Target, a DUF2262 domain-containing protein from Gammaproteobacteria: MKLLENGEAHNKDRQATLESSSHAKDVKRQEAMYEEVLKNLRKSEKFEGALEGELIFKGSTVTIRLEPNGDPIESVKSLALKYLLSLEKYESTALDKLVEDCFSMYNDDWRDEEDPVLTKEEFISNLTLYHIEFLSSDSVDFFHSENDMFGGHSLIPQSFDGESFTYVQMYG

Starting design, a 63-residue minibinder: RKKRPPLAYFRYKRGGKTVLLSVPVTPDGEILQFGQRDLDLEADPEIEWLPPDHPLVLRAEAR

Here is the predicted structure of the unmutated complex.
């Protein structure tokens, strides 16, 4: 036990340092991949005038759609780039909005009697970003699955100013 | 109970653009308060409620 203790502690410290440096490089590679996604969008078969693509975020596929909705497509692409270059930040603020609007509603009203009361962390762990729509030069929808907390509806934090999420919509 | 609430859809002008929004409702049509709202859903004259078979609602549900 003592023979491995110092070696394991030293390796853990070095490994944590290496993982921190590796994480920064992974973030930059991810951002470059997202920029490439925006350069290679395809025409939507479902929505005339829309462009579509997909990316990997936190190990899952997230699809994206850009719908100009009367705005120049380059303005919508600029909005998308802004969000995708800071996707962890924007998802975190989207989750904060979901907690603000939906957490107590689940625990107090929607939860079945036999199911446990969730902590905020447990509530968040049930939310998975799976689709993002950029609906103009300043409108963004972040679609989340919700693990049957709300009957299988998607939950969508929405921004209407290209900055903050101010509304949550159920979808489906 | 994990029942899916029905959604009511409306058009609303925001930042000079018309957007389509929704809110959950009870089966009787009462709005379930769902988070912070900057809209007075019962009094704002700019809100245009849409029936469930409206083409915009059908498009939105195909998203």
């Amino acid at each position: 036990m003592k023979l491995l203790e110092n070696g394991e502690a030293h390796n853990k410290d070095r490994q944590a340092t290496l993982e921190s440096s590796s994480h920064a490089k992974d973030v930059k590679r991810q951002e470059a991949m997202y920029e490439e996604v925006l350069k290679n969008l395809r025409k939507s078969e479902k929505f005339e005038g829309a462009l579509e693509g997909e990316l990997i975020f936190k190990g899952s596929t997230v699809t994206i759609r850009l719908e100009p909705n009367g705005d120049p497509i380059e303005s919508v692409k600029s909005l998308a780039l802004k969000y995708l270059l800071s996707l962890e930040k924007y998802e975190s603020t989207a989750l904060d909005k979901l907690v603000e609007d939906c957490f107590s509603m689940y625990n107090d009203d929607w939860r079945d009697e036999e199911d446990p009361v969730l902590t905020k962390e447990e509530f968040i762990s049930n939310l998975t970003l799976y689709h993002i729509e950029f609906l103009s030069s300043d409108s963004v929808d972040f679609f989340h699955s919700e693990n049957d907390m709300f009957g299988g509806h998607s939950l969508i934090p929405q921004s209407f100013d290209g900055e903050s999420f101010t509304y949550v919509q159920m979808y489906g | 109970r994990k029942k899916r609430p029905p959604l009511a859809y409306f058009r609303y002008k925001r930042g000079g653009k018309t957007v389509l929004l929704s809110v959950p409702v009870t089966p009787d049509g009462e709005i379930l308060q769902f988070g912070q709202r900057d809209l007075d859903l019962e009094a704002d004259p700019e809100i245009e409620w849409l029936p469930p078979d409206h083409p915009l609602v059908l498009r939105a549900e195909a998203r």

The target site spans a strand running from Tyr167 to Tyr171, a helical patch around Trp110, and neighbouring strands and loops. All structures and outcomes here are computed predictions, with no affinity measurements behind them. Mutations are always in the binder.

## Mutant 1

Q: What does Ser22→Ala, in the second strand, do to the starting design?

A: It gives a better predicted binder, which becomes the current lead. The starting design has no reliable placement, whereas Ala22 now meets target Tyr171 and hydrogen-bonds through its backbone to target Gln169. A small nonpolar side chain may help the strands approach.

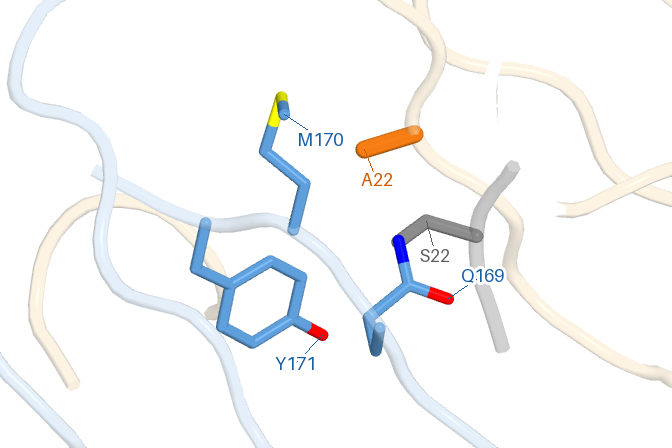
Ser22→Ala beside target Gln169, Met170 and Tyr171, with the old side chain gray, the new one orange and target residues blue. In every panel, a dashed line is a polar contact in that particular model; the text counts only contacts that most of the models share.

## Mutant 2

Q: What follows from Pro5→Tyr, Leu7→Pro, Gly35→Val and Arg59→Glu?

A: Predicted affinity falls sharply, and the lead stays. No dependable complex emerges. In the lead, Leu7 rests against target His153, Met170 and Tyr171, and Arg59 pairs with target Glu67. Proline may disrupt the first strand and glutamate may be repelled, but neither effect is isolated.

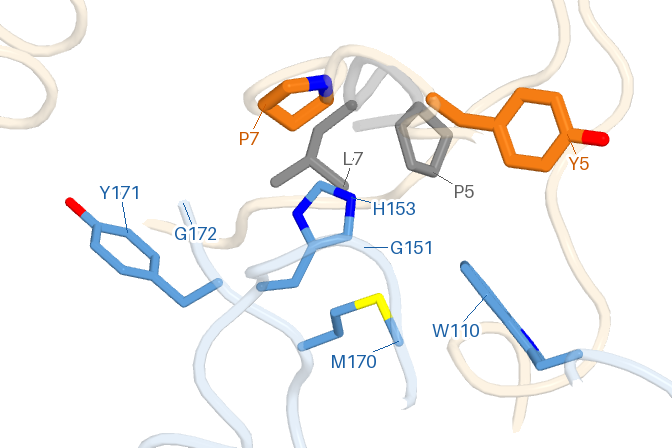
Pro5→Tyr and Leu7→Pro with target Trp110, His153, Met170 and Tyr171.

## Mutant 3

Q: How do Arg4→Val, Ala22→Leu, Gly35→Lys and Glu61→Lys fare?

A: This is a far poorer predicted binder and is dropped. It cannot be placed reliably. Valine cannot reproduce Arg4's hydrogen bonds to the backbone of target Gly152 and Gly172, and leucine may crowd the strand contact, though any of the four could be responsible.

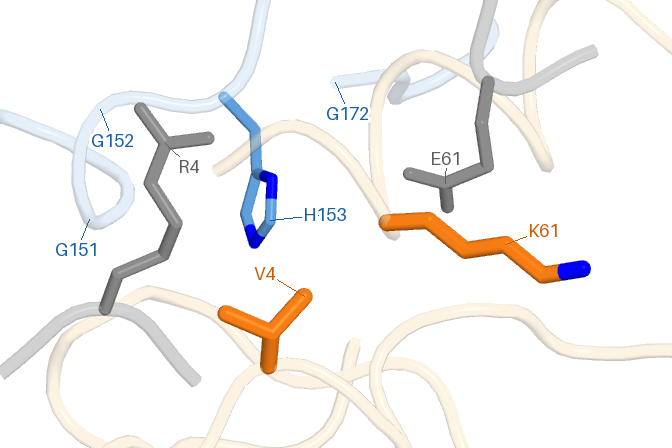
Arg4→Val and Glu61→Lys, overlaid on the earlier pose, near target Gly152, His153 and Gly172.

## Mutant 4

Q: What about Arg1→Met, Pro5→Tyr, Val19→Leu and Leu20→Val?

A: The modelled interaction gets stronger, and all four are kept. In the second strand, Leu19 newly reaches target Phe160 and the Val20 backbone bonds to target Tyr171. Tyr5 retains proline's contact with target Trp110, while Met1 only grazes target Asp112. No single mutation can take the credit.

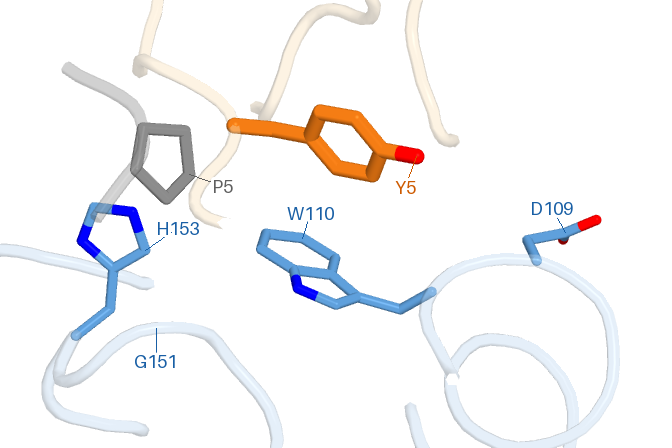
Pro5→Tyr with target Asp109, Trp110 and His153.

## Mutant 5

Q: What does the loop mutation Ala43→Ser do?

A: Predicted affinity rises, so Ser43 joins the lead. Neither residue makes lasting contact with the target. A backbone hydrogen bond appears between binder Gly35 and target Val168, but the contacts do not explain how serine helps.

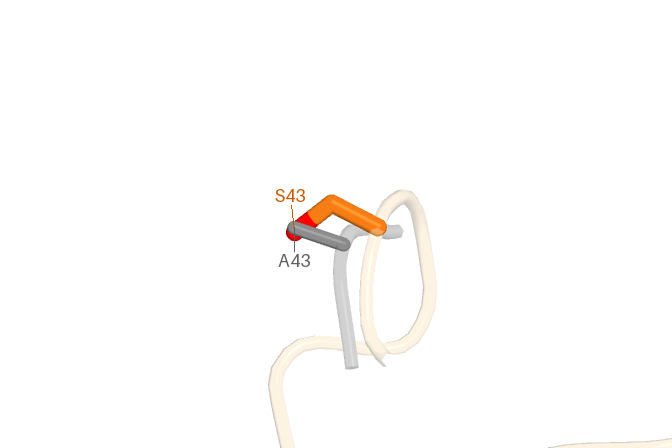
Ala43→Ser, with no target residue close enough to draw.

## Mutant 6

Q: What happens with Arg4→Leu and Asp38→Lys, both in loops?

A: The mutant is expected to be a much weaker binder and is set aside. Leu4 still touches target Gly151 but loses arginine's hydrogen bonds to target Gly151, His153 and Gly172. Lys38 gives up aspartate's bond to target Tyr167. Either polar loss could matter.

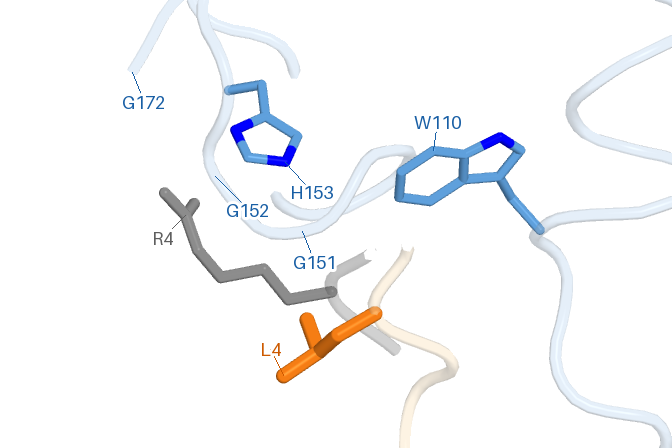
Arg4→Leu with target Gly151, His153 and Gly172.

## Mutant 7

Q: How do Arg14→Met and Gln36→Lys compare with the current lead?

A: Predicted affinity falls, and neither is kept. Met14 gains contact with target Phe160, but Lys36 loses glutamine's hydrogen bonds to target Val168 and Gln169. Binder Arg37 and Asp38 also lose bonds, suggesting that this loop loosens.

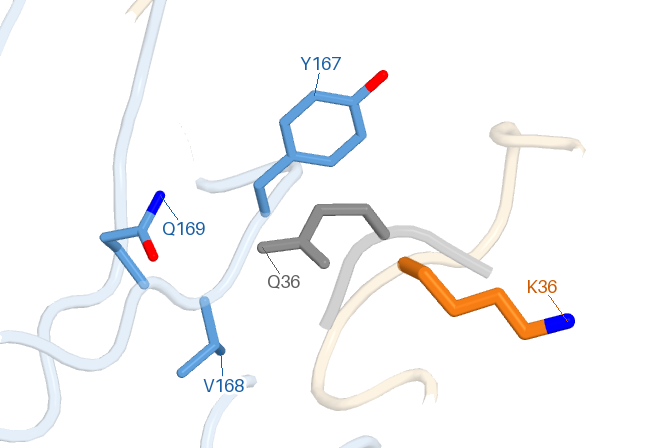
Gln36→Lys with target Tyr167, Val168 and Gln169.

## Mutant 8

Q: What comes of Lys17→Leu in the second strand and Leu56→Arg in the helix?

A: Together they make a better predicted binder and are carried forward. Position 17 trades a salt bridge to target Asp138 and a hydrogen bond to target Ser139 for packing against target Asn69 and Leu135. Position 56 stays off the interface, though nearby binder Glu61 gains contacts, so either mutation may contribute.

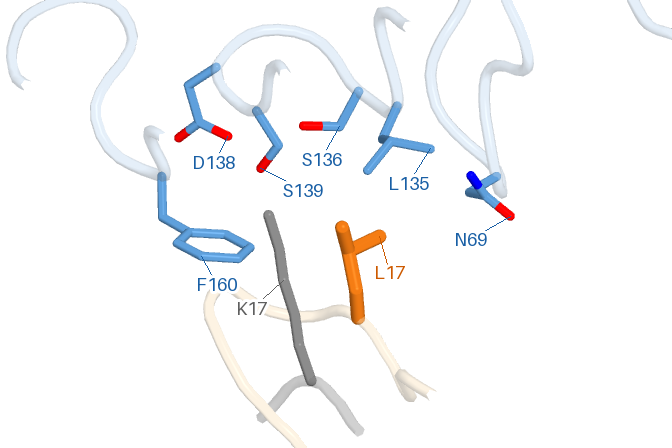
Lys17→Leu with target Asn69, Leu135, Asp138 and Ser139.

## Mutant 9

Q: What is the effect of Glu61→Trp in the helix?

A: The modelled interaction gets much weaker, so Glu61 stays. Tryptophan lies against target Tyr171 and Gly172 but loses the hydrogen bond to the latter. Binder Arg59 also loses its salt bridge to target Glu67, suggesting that the bulky ring displaces the helix.

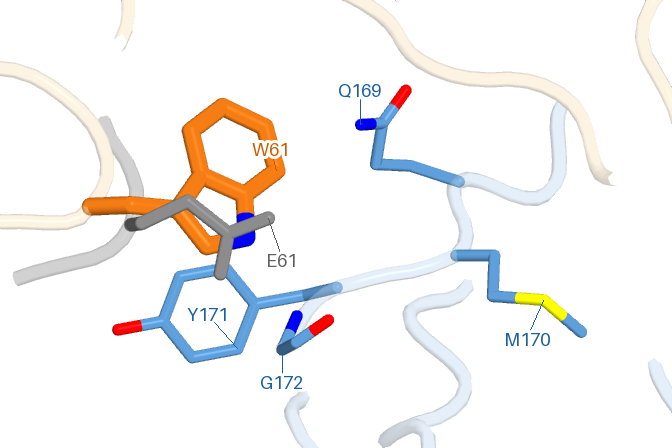
Glu61→Trp with target Gln169 through Gly172.

## Mutant 10

Q: How does pairing Lys3→Arg with Ala62→Val turn out?

A: It yields a poorer predicted binder, leaving the lead unchanged. Arg3 keeps lysine's contacts and adds a bond to target Asp109. Val62 meets target Phe47 but loses a backbone bond to target Lys46, and its neighbours lose contacts too. Branched valine may unsettle the helix end.

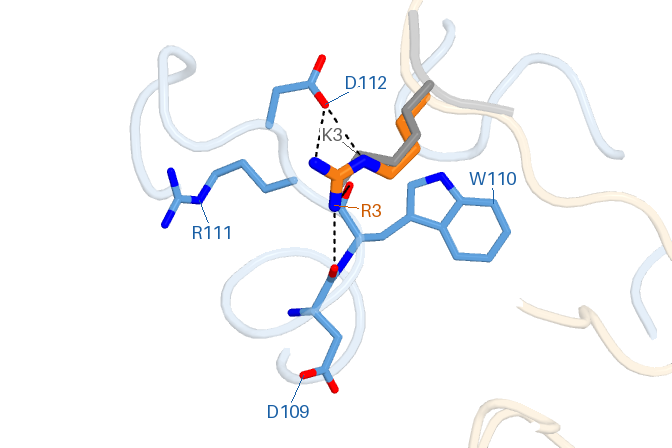
Lys3→Arg with target Asp109 through Asp112.

## Mutant 11

Q: What does Leu21→His do in the second strand?

A: Predicted affinity is about the same, and Leu21 stays. Histidine hydrogen-bonds to target Gln169 where leucine simply packed, while binder Gln36 loses its bond to that residue. The changes may cancel.

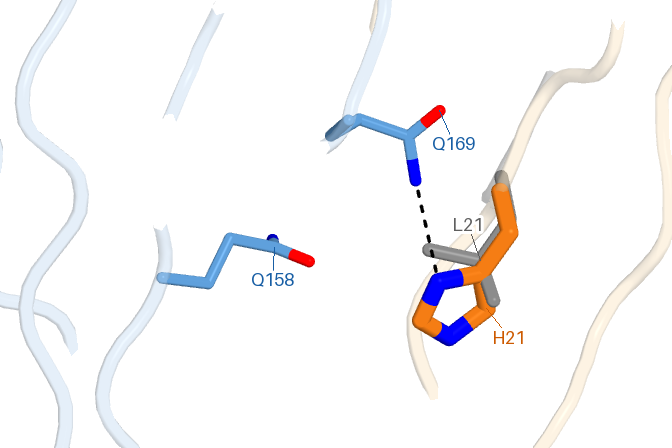
Leu21→His with target Gln158 and Gln169.

## Mutant 12

Q: What happens when Tyr5→Phe removes a hydroxyl group?

A: The modelled interaction is essentially unchanged, and the lead keeps Tyr5. Both residues sit against target Trp110 and bond through their backbone to target His153, so the hydroxyl appears dispensable.

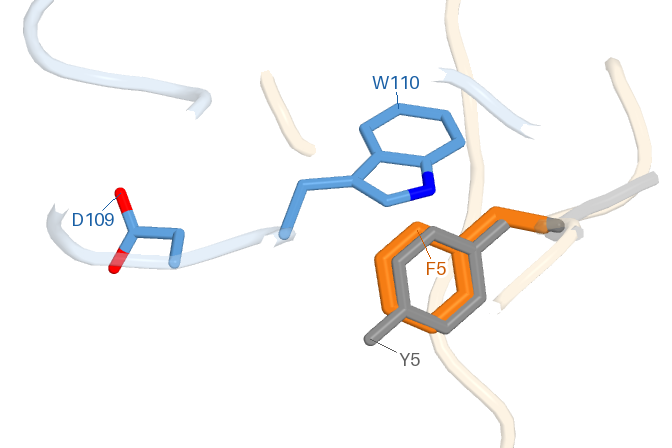
Tyr5→Phe with target Asp109 and Trp110.

## Mutant 13

Q: How does Arg14→Glu, in the first strand, fare?

A: Predicted affinity falls steeply, so Arg14 remains. Arginine lies along target Phe160 and Tyr167, whereas glutamate only brushes the latter, and binder Leu17 loses its packing. These aromatic rings probably suit a long, positive side chain better than a shorter, negative one.

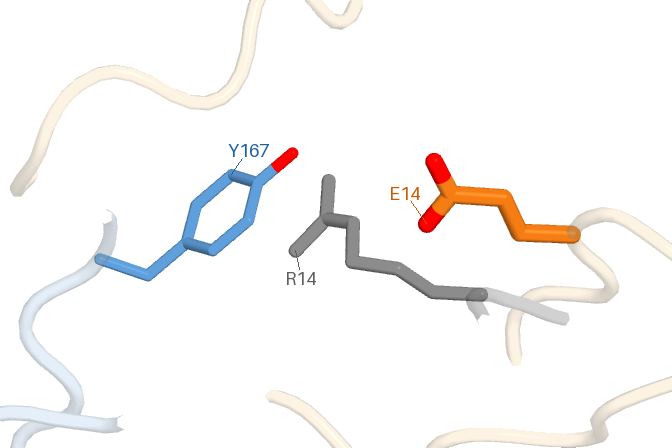
Arg14→Glu near target Tyr167, with the old binder overlaid on the new pose.

## Mutant 14

Q: What follows from Arg37→Pro in a loop and Arg63→Met at the C-terminus?

A: This is expected to be a stronger binder and becomes the current lead. Position 37 exchanges a bond to target Asp101 for contact with target Tyr167. Met63 gives up salt bridges to target Glu133 and Asp141, nestles among target His131, Phe143 and Tyr171, and bonds through its backbone to target Tyr130 and Ser154. Aromatic packing may outweigh the lost polar contacts, although the two mutations are not tested separately.

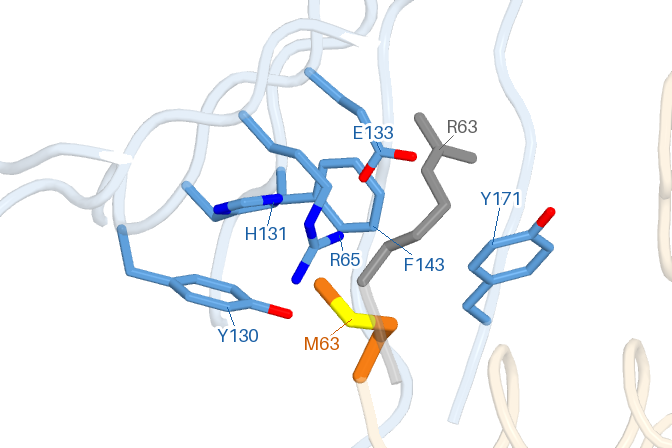
Arg63→Met near target His131, Glu133, Phe143 and Tyr171, with the old binder overlaid on the new pose.

## Mutant 15

Q: What is the effect of Tyr5→Ala?

A: The result is a far poorer predicted binder, and Tyr5 stays. Alanine keeps the contacts with target Trp110 and His153, but binder Lys3 and Val20 lose interactions. Since phenylalanine is tolerated, a large ring may support this loop in a way a methyl group cannot.

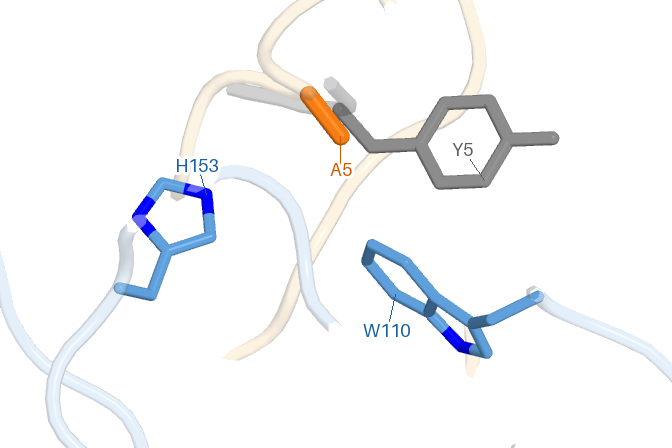
Tyr5→Ala with target Trp110 and His153.

## Mutant 16

Q: What does Leu17→Glu do?

A: The modelled interaction gets far weaker, so Leu17 is retained. Contact with target Asn69 gives way to a negative charge close to target Asp138. Repulsion is a likely cause, since lysine here earlier paired with that aspartate.

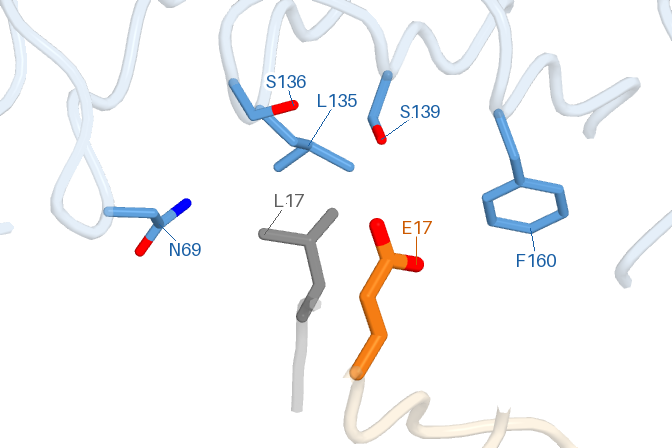
Leu17→Glu with target Asn69, Leu135 and Ser139.

## What the predictions favor

The best design is mutant 14, a far better predicted binder than the start. It carries Arg1→Met, Pro5→Tyr, Lys17→Leu, Val19→Leu, Leu20→Val, Ser22→Ala, Arg37→Pro, Ala43→Ser, Leu56→Arg and Arg63→Met.

Final sequence: MKKRYPLAYFRYKRGGLTLVLAVPVTPDGEILQFGQPDLDLESDPEIEWLPPDHPRVLRAEAM

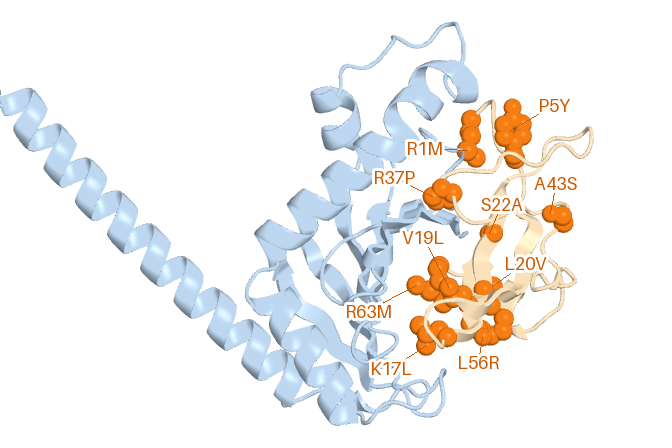
The final complex, with the target pale blue, the binder pale orange and side chains that differ from the start as orange spheres.

The predictions favor a binder that hydrogen-bonds to the target's Tyr167–Tyr171 strand through the backbone of Val20, Ala22 and Gly35, with alanine preferred to serine at 22. Binder Leu7, Tyr9, Pro24 and Phe34 supply nonpolar packing around it, while Gln36 and Asp38 add hydrogen bonds.

Single mutations support an aromatic ring at binder position 5 against target Trp110, arginine over glutamate at 14, and leucine over glutamate at 17. Position 21 accepts leucine or histidine. Arg4, Leu19, Pro37, Arg59 and Met63 also appear suitable, but their evidence comes from combined mutations.

For predicted affinity, avoid negative charge at binder positions 14 and 17, alanine at 5 and tryptophan at 61. Less certainly, avoid proline at 7 and the loss of hydrogen bonds at 4, 36 and 38.